# Minibinder design against a thioesterase domain-containing protein

Target sequence: MTTLWISHTQPRRIRRSPPHHPSCIHASTLVYKAVCTMQVTIRPHHLAANGYLHAGTVVTLADTACGFGCLASLPEGAHNFTTIELKSNFLRTATSGRLRATATLVHGGRRTQVWDATVVDDDERTLALFRCTQMLLYPK

Starting binder sequence: EITVTLNAGAANSPRARLLRALLRALEEGGSEDELEEAAARFGFSPEQRKAMIDFVVRIYRLFSDQ

A model of the two together, with the target as the first chain:
Amino acid sequence: MTTLWISHTQPRRIRRSPPHHPSCIHASTLVYKAVCTMQVTIRPHHLAANGYLHAGTVVTLADTACGFGCLASLPEGAHNFTTIELKSNFLRTATSGRLRATATLVHGGRRTQVWDATVVDDDERTLALFRCTQMLLYPK
Amino acid sequence: EITVTLNAGAANSPRARLLRALLRALEEGGSEDELEEAAARFGFSPEQRKAMIDFVVRIYRLFSDQ
């Protein structure tokens, strides 16, 4: 069972005062390159038995950010995607605070997309590197 | 809490606007029927709307279930 959370319990504060400048991420210099950021607060069920962050939680957050970016960046005619490959390298762990996955479009083809994502903690330390390939689905 | 930020051109695309509208509707307690009605205002095909709705609903379920 996936233990990933994106909390809706703090909409009032998180929505108005993000850890990053809201306008900076939204209006970045990557005008033609899609970037998708997702964030979750670490909860006890995200931790493995050894007390460190579950690898599955990190992968799920990164994969979801890439999927959202893929849907927002579908080329004309495509209606969906399916992930055909993913890889993650776990560099650090965390036990508390927030996780932020930033997904960046690396290749936007007609048949496939490749997305990179990094997962960081509140101190901007990289916890994981992630890459996935999505196959794009067209009608008929 | 779901915070989704799409950058630059993709951030202003009709797809990005629809996806953000669907996320907002879910955060405000909208049903799947209300999501389908909201999505119908956009000029996407039924398959495209369904894919975006299904993805957003899945994200919400991942984070609302215990």

All structures and binding effects described here were computed, with no experimental measurements behind them.

## Round 1: R24Y and Q66E

Neither R24, in the binder's second helix, nor its terminal Q66 had a stable contact with the target. Replacing both was predicted to be neutral. The pose shifted, but Y24 and E66 also found no lasting partner, and the starting design remained the parent sequence.

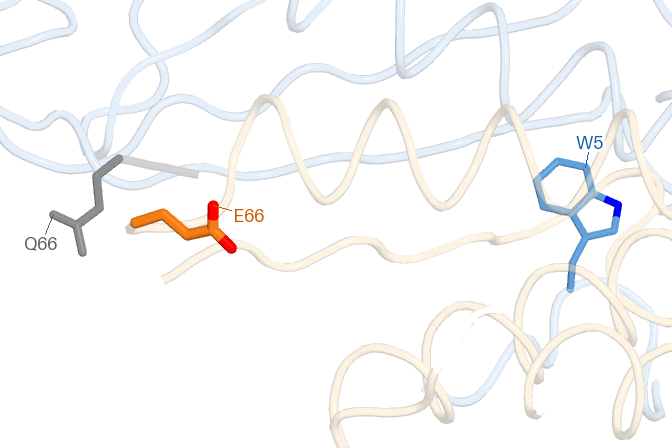
Q66E near target W5, with the old side chain in gray, the new one in orange and the target in blue. The close-ups each come from a single predicted structure, whose polar contacts are dashed; the text counts only contacts that most of the models share.

## Round 2: L19F and Q66E

Binder L19, in the second helix, lay against target F68, L71 and A72, while Q66 was unengaged. The pair was predicted to be deleterious and was dropped. No reliable pose emerged. Since Q66E had been tolerated in round 1, the likelier cause was L19F, whose rigid ring may not fit where leucine did.

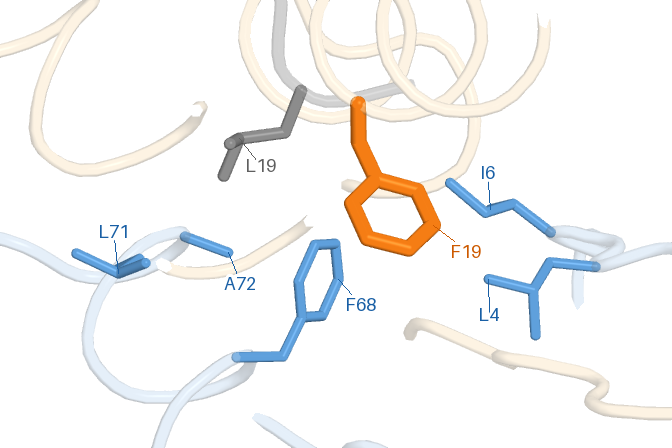
L19F with target F68, L71 and A72.

## Round 3: L6I and G9D

L6, on the binder's strand, packed against target C36, F68 and A72; G9, in the first helix, had no steady partner. The prediction was neutral, leaving the parent sequence unchanged. I6 only grazed target V35, C36 and A72, and D9 brushed L30 and K33. Isoleucine's retained hydrophobic bulk may have sufficed despite the looser fit.

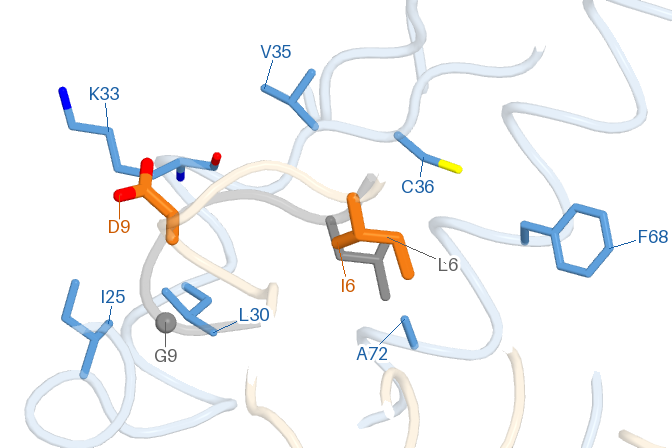
L6I and G9D with target L30, K33, V35, C36, F68 and A72.

## Round 4: S13F and R15D

Binder loop residue S13 lightly touched target A72. Nearby R15 packed against target A72 and L74 and hydrogen-bonded to the L74 backbone. These replacements were predicted to be deleterious and were discarded. The complex could not be modelled confidently. Aspartate lacks arginine's reach and hydrogen-bond donors, but crowding by F13 was also possible.

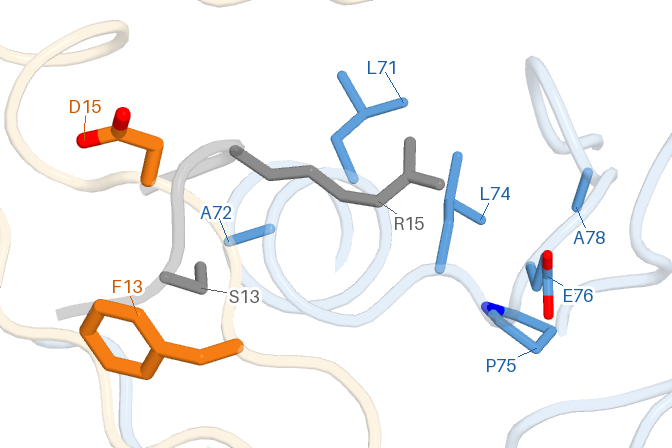
R15D and S13F laid onto the earlier design's pose, near target L71, A72 and L74.

## Round 5: L6A and R15Y

Both binder residues met target A72, with L6 also reaching C36 and F68, and R15 reaching L74. A deleterious effect was predicted, so the parent sequence stayed. No dependable pose was obtained. Alanine probably left a hydrophobic space unfilled, although its effect could not be separated from that of Y15.

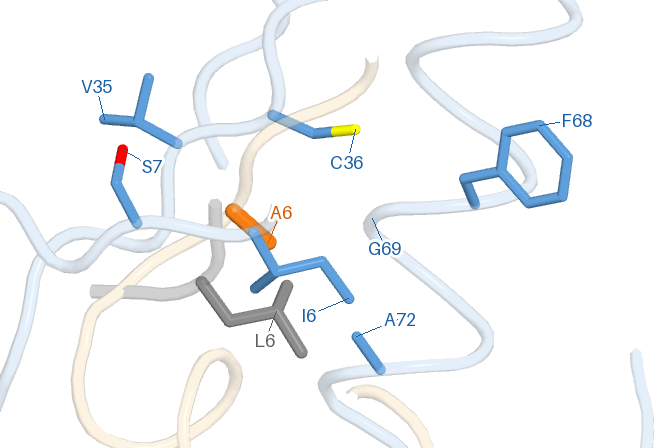
L6A with target C36, F68 and A72.

## Round 6: R24E and L62A

Binder R24 and L62, the latter in the fourth helix, both lacked steady target contacts. This variant was predicted to be neutral and was not kept. E24 stayed unengaged, A62 skimmed target T60, and binder I2 gained packing against target V40. Apparently neither original side chain had contributed much.

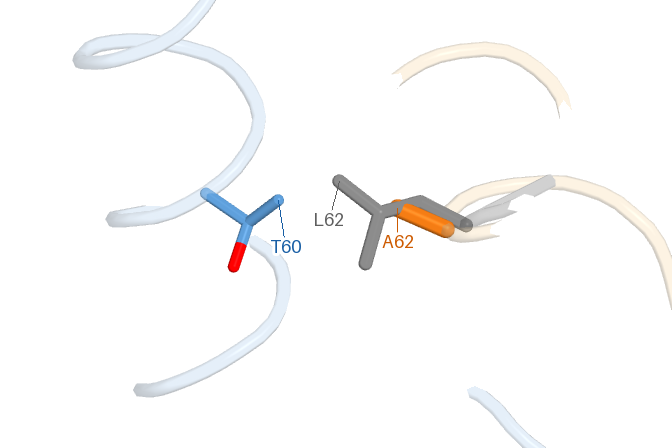
L62A near target T60, with the old binder laid onto the new pose.

## Round 7: L23W and F63K

Binder L23 rested on target F68, and F63 made slight contact with target M38. Together the replacements were predicted to be neutral, and the parent sequence was retained. Both new residues packed against target T2, with K63 also hydrogen-bonding to it. The binder's strand lost its backbone bonds to target V35 and T37 and instead contacted target L4 and W5. One set of contacts seemed to have been traded for a comparable one.

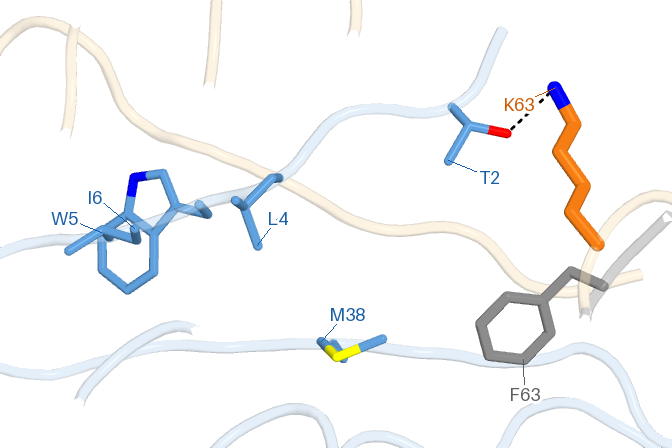
F63K with target T2, L4, W5 and M38.

## Round 8: G9S, S13Y and R15N

Binder G9 had no stable contact, S13 grazed target A72, and R15 engaged target A72 and L74. The combination was predicted to be neutral and was set aside. In a shifted pose, S9 remained free, Y13 packed against target H8, and N15 touched target A72 and hydrogen-bonded to the L71 backbone. Arginine was thus dispensable here, perhaps because asparagine could also donate a hydrogen bond.

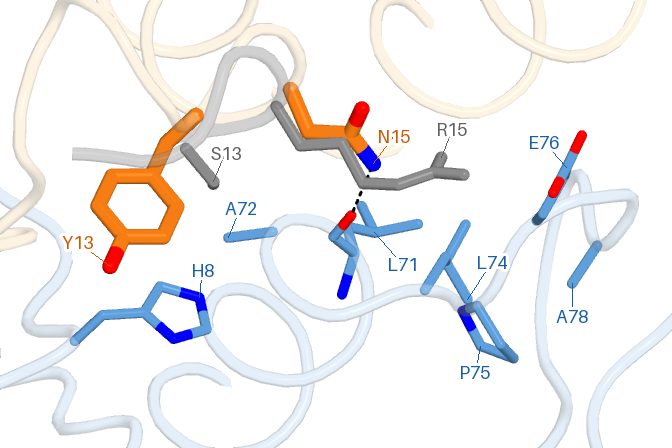
R15N and S13Y with target H8, L71, A72 and L74.

## Round 9: G9S

Binder G9, which had no regular target partner, was replaced alone. The predicted effect was neutral, so glycine stayed. S9 packed against target Y32, a small contact that apparently added little.

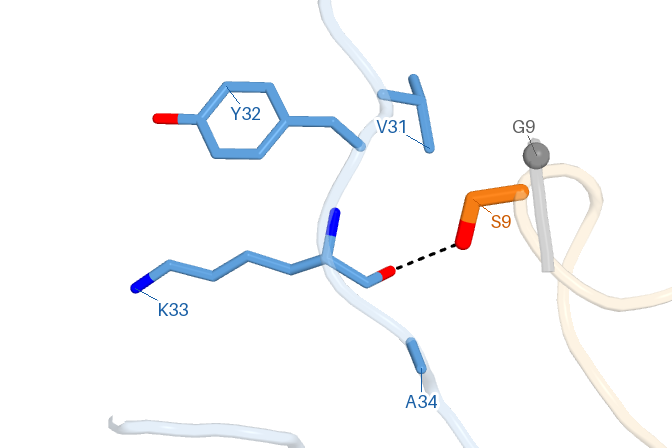
G9S with target V31, Y32, K33 and A34.

## Round 10: L6M, L19R and M52L

Binder L6 and L19 shared the target surface at F68 and A72, while M52, in the fourth helix, brushed target L71. The set was predicted to be deleterious and was not carried forward. Its pose was too uncertain to assign contacts. Placing a charged arginine against a hydrophobic patch was a plausible cause, though no replacement was isolated.

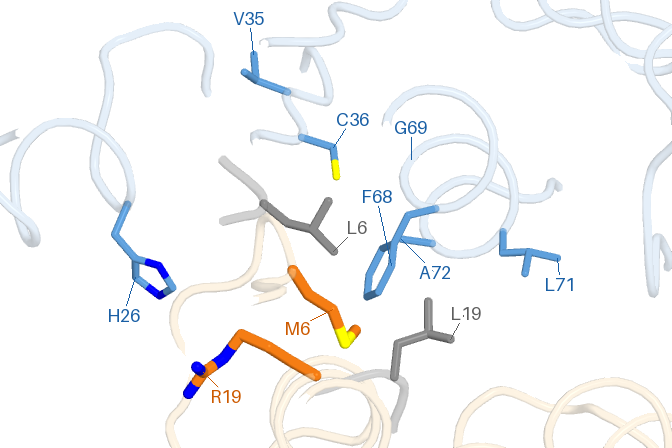
L6M and L19R laid onto the earlier design's pose, near target C36, F68, L71 and A72.

## Round 11: E1Q and R24Q

The binder's E1 just reached target Q39, and R24 had no steady contact. With a neutral prediction, the parent sequence stood. Q1 made only glancing contacts with target T3, Q39, V40 and T41, and Q24 made no lasting ones, suggesting that neither charge mattered much.

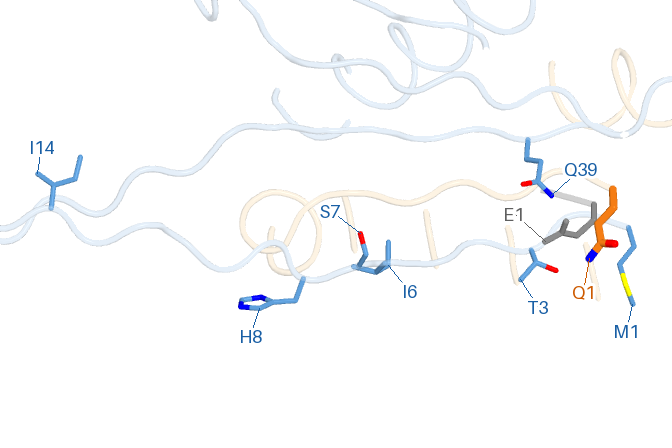
E1Q with target residues including T3 and Q39.

## Round 12: A51V

A51, in the binder's fourth helix, packed against target N80. Valine was predicted to be beneficial, and this variant became the parent sequence. V51 still contacted N80, but the pose shifted and binder I2 gained packing against target V40. The benefit may have come from this reseating, although the same I2 contact had brought no gain in round 6.

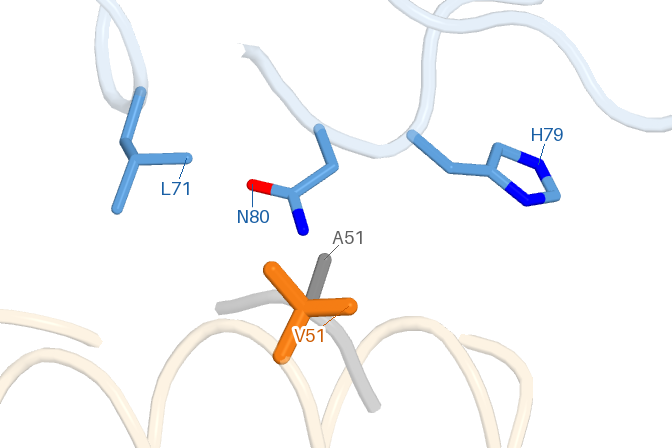
A51V with target L71, H79 and N80.

## Round 13: E27L and D65T

Binder E27, in the second helix, had no stable partner, and D65, near the C-terminus, grazed target H45. Removing both charges was predicted to be neutral and was not adopted. Neither new residue held a contact. As the pose moved, binder F63 gained packing against target T64 while I2 lost target V40, changes that may have offset each other.

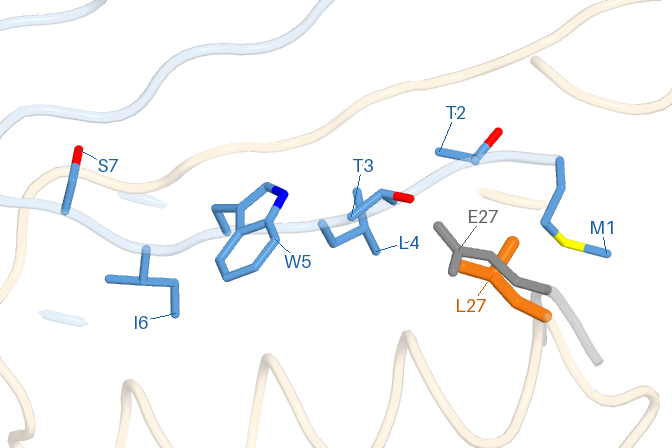
E27L with the target's N-terminal residues M1 to S7.

## Round 14: F55Y and L62F

In the binder's fourth helix, F55 lay against target G67, F68, L71 and F81, and L62 lightly touched target T60. The pair was predicted to be beneficial and entered the parent sequence. Y55 kept those contacts and added packing and a backbone hydrogen bond with target T64, while F62 packed against T60. In the shifted pose, binder F63 gained target M38 and I59 lost target F68. Either the added hydroxyl or the larger side chain at 62 could have helped.

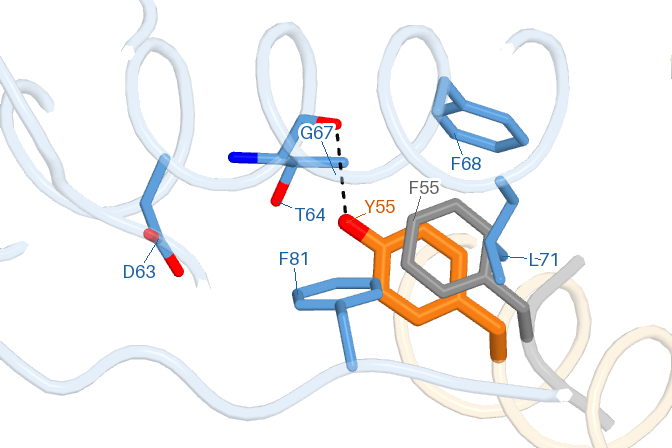
F55Y with target T64, G67, F68, L71 and F81.

## Round 15: V51Y and Y60F

Binder V51 contacted target N80, whereas Y60, on the same helix, had no steady partner. The outcome was predicted to be neutral, and neither replacement was kept. Y51 added a hydrogen bond to N80 and F60 stayed unengaged. However, the pose shifted, separating binder Y55 from target T64 and binder Q48 from target H79, which may have cancelled any gain.

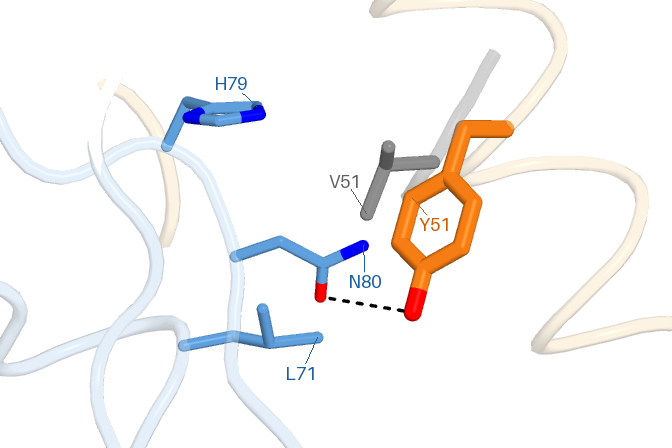
V51Y with target L71, H79 and N80.

## Round 16: V51S and S64E

Binder V51 packed against target N80, and S64, at the end of the fourth helix, brushed target H45. A beneficial effect was predicted, and both replacements were carried forward. S51 scarcely reached N80, but E64 formed a salt bridge and a backbone hydrogen bond with target R43. The pose shifted, bringing binder R15 to target H79 and A16 to target A72, while the same Y55 and Q48 contacts were lost as in round 15. The charge pairing was the likeliest source of the gain, though it was not tested alone.

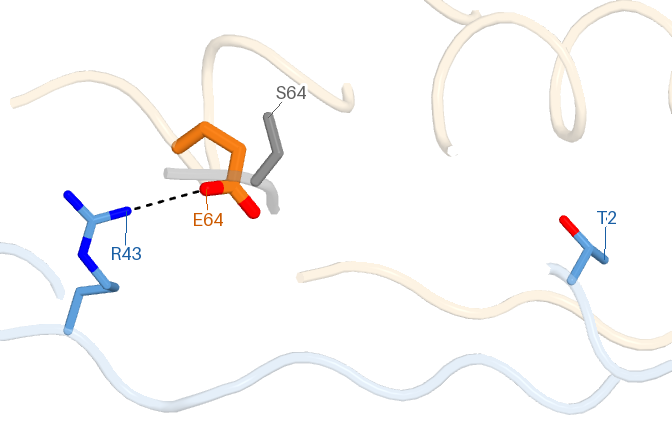
S64E with target T2 and R43.

## Round 17: T3V, L6F and V56T

On the binder's strand, T3 made a backbone hydrogen bond with target Q39, and L6 packed against target C36, F68 and A72. V56, in the fourth helix, grazed target F68. The combination was predicted to be strongly beneficial and became the parent sequence.

V3 kept the backbone bond, F6 kept leucine's partners, and T56 had no stable contact. Binder N7 gained a hydrogen bond to the target V35 backbone and S13 packed against target A72, while the R15 and A16 contacts gained in round 16 disappeared. Phenylalanine may have filled the hydrophobic site more fully, and valine suits a strand, but their shares of the gain were unresolved.

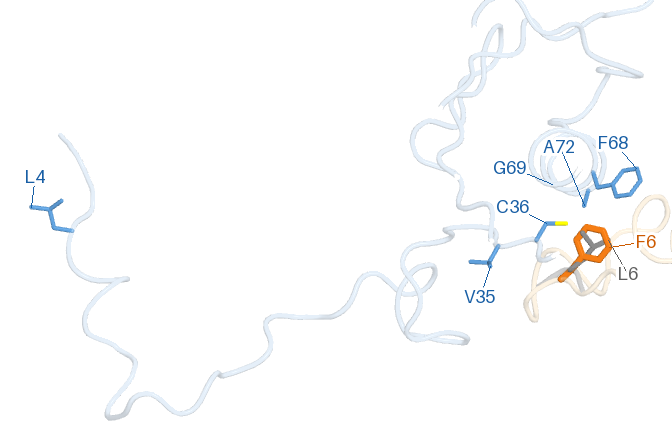
L6F with target C36, F68, G69 and A72.

## Round 18: V4L

V4, on the binder's strand, sat against target M38 and F68. Leucine was predicted to be deleterious, so valine stayed. L4 kept only F68; binder F6 lost that residue, and S13 lost its packing and hydrogen bond with target A72. Binder R15 and L19 gained packing on the same target helix, evidently without compensating. The longer side chain probably displaced F6 from their shared site.

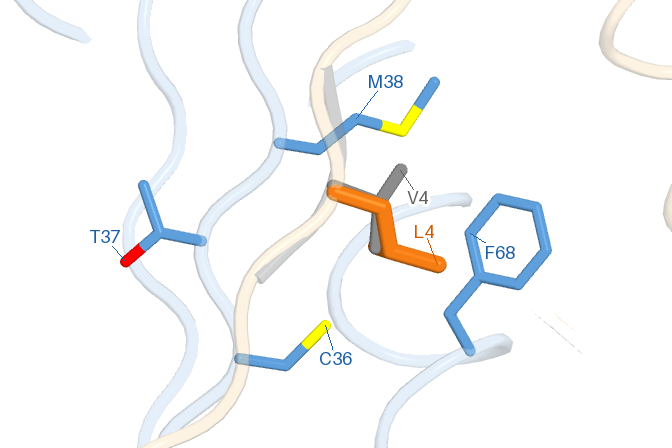
V4L with target C36, T37, M38 and F68.

## Round 19: F6V, R15Y and F63Y

Binder F6 packed against target C36, F68 and A72, and R15 against target L71 and L74. F63 contacted target M38, V40, T60 and L61, and its backbone hydrogen-bonded to H45 and H46. These replacements were predicted to be strongly deleterious and were rejected.

V6 only skimmed target V35, C36 and A72, and Y15 packed against L71 and A72. Y63 kept V40 and hydrogen-bonded to the target L61 backbone. The pose shifted, restoring binder E47 and Q48 contacts near target H79 but pulling I2 from target M38 and V40 and costing N7 a hydrogen bond. Lost bulk at 6 and a hydroxyl in the hydrophobic site at 63 were both plausible causes.

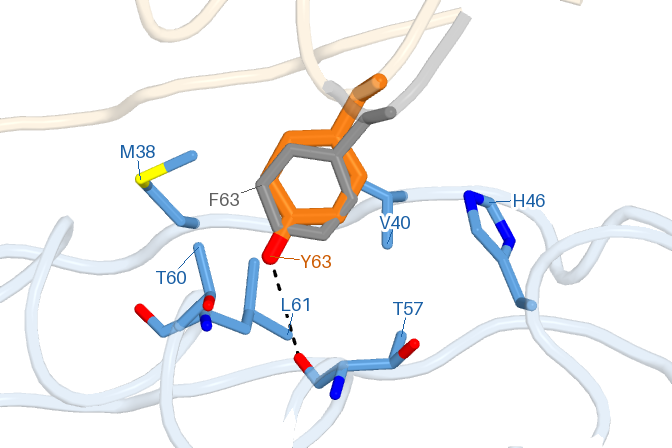
F63Y with target M38, V40, H46, T60 and L61.

## The final design

The best design was the parent sequence from round 17, carrying T3V, L6F, A51S, F55Y, V56T, L62F and S64E. It was predicted to bind far better than the starting design, with a confidently modelled interface.

Final binder sequence: EIVVTFNAGAANSPRARLLRALLRALEEGGSEDELEEAAARFGFSPEQRKSMIDYTVRIYRFFEDQ

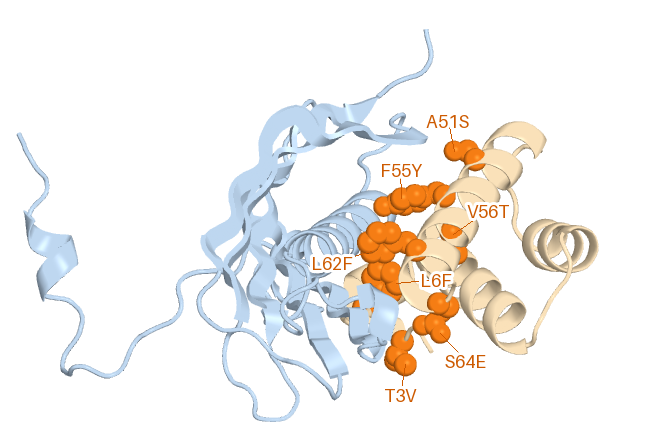
The final complex, with the target in pale blue, the binder in pale orange and side chains that differ from the start as orange spheres.

## What this target wants from a binder

The predictions favored a binder strand paired through its backbone with target V35, T37 and Q39, alongside hydrophobic side chains covering target F68 and its neighbors. Binder position 4 preferred valine to leucine. Position 6 did best with phenylalanine, and variants carrying alanine, valine or methionine there fared worse, always alongside other replacements. Position 19 favored leucine over variants with phenylalanine or arginine.

On the binder's fourth helix, the favored arrangement placed Y55 against target F68 and L71, I59 against T64 and F68, F62 against T57 and T60, and F63 against M38, V40, T60 and L61. An acidic residue at binder position 64 complemented target R43. Position 51 showed no simple size preference, and positions 1, 9 and 24 offered little.

Binder position 15 accepted arginine or asparagine near the target backbone, whereas variants with aspartate or tyrosine fared worse. Above all, the predictions argued against crowding, hollowing out or adding charge to the binder's hydrophobic cluster around target F68.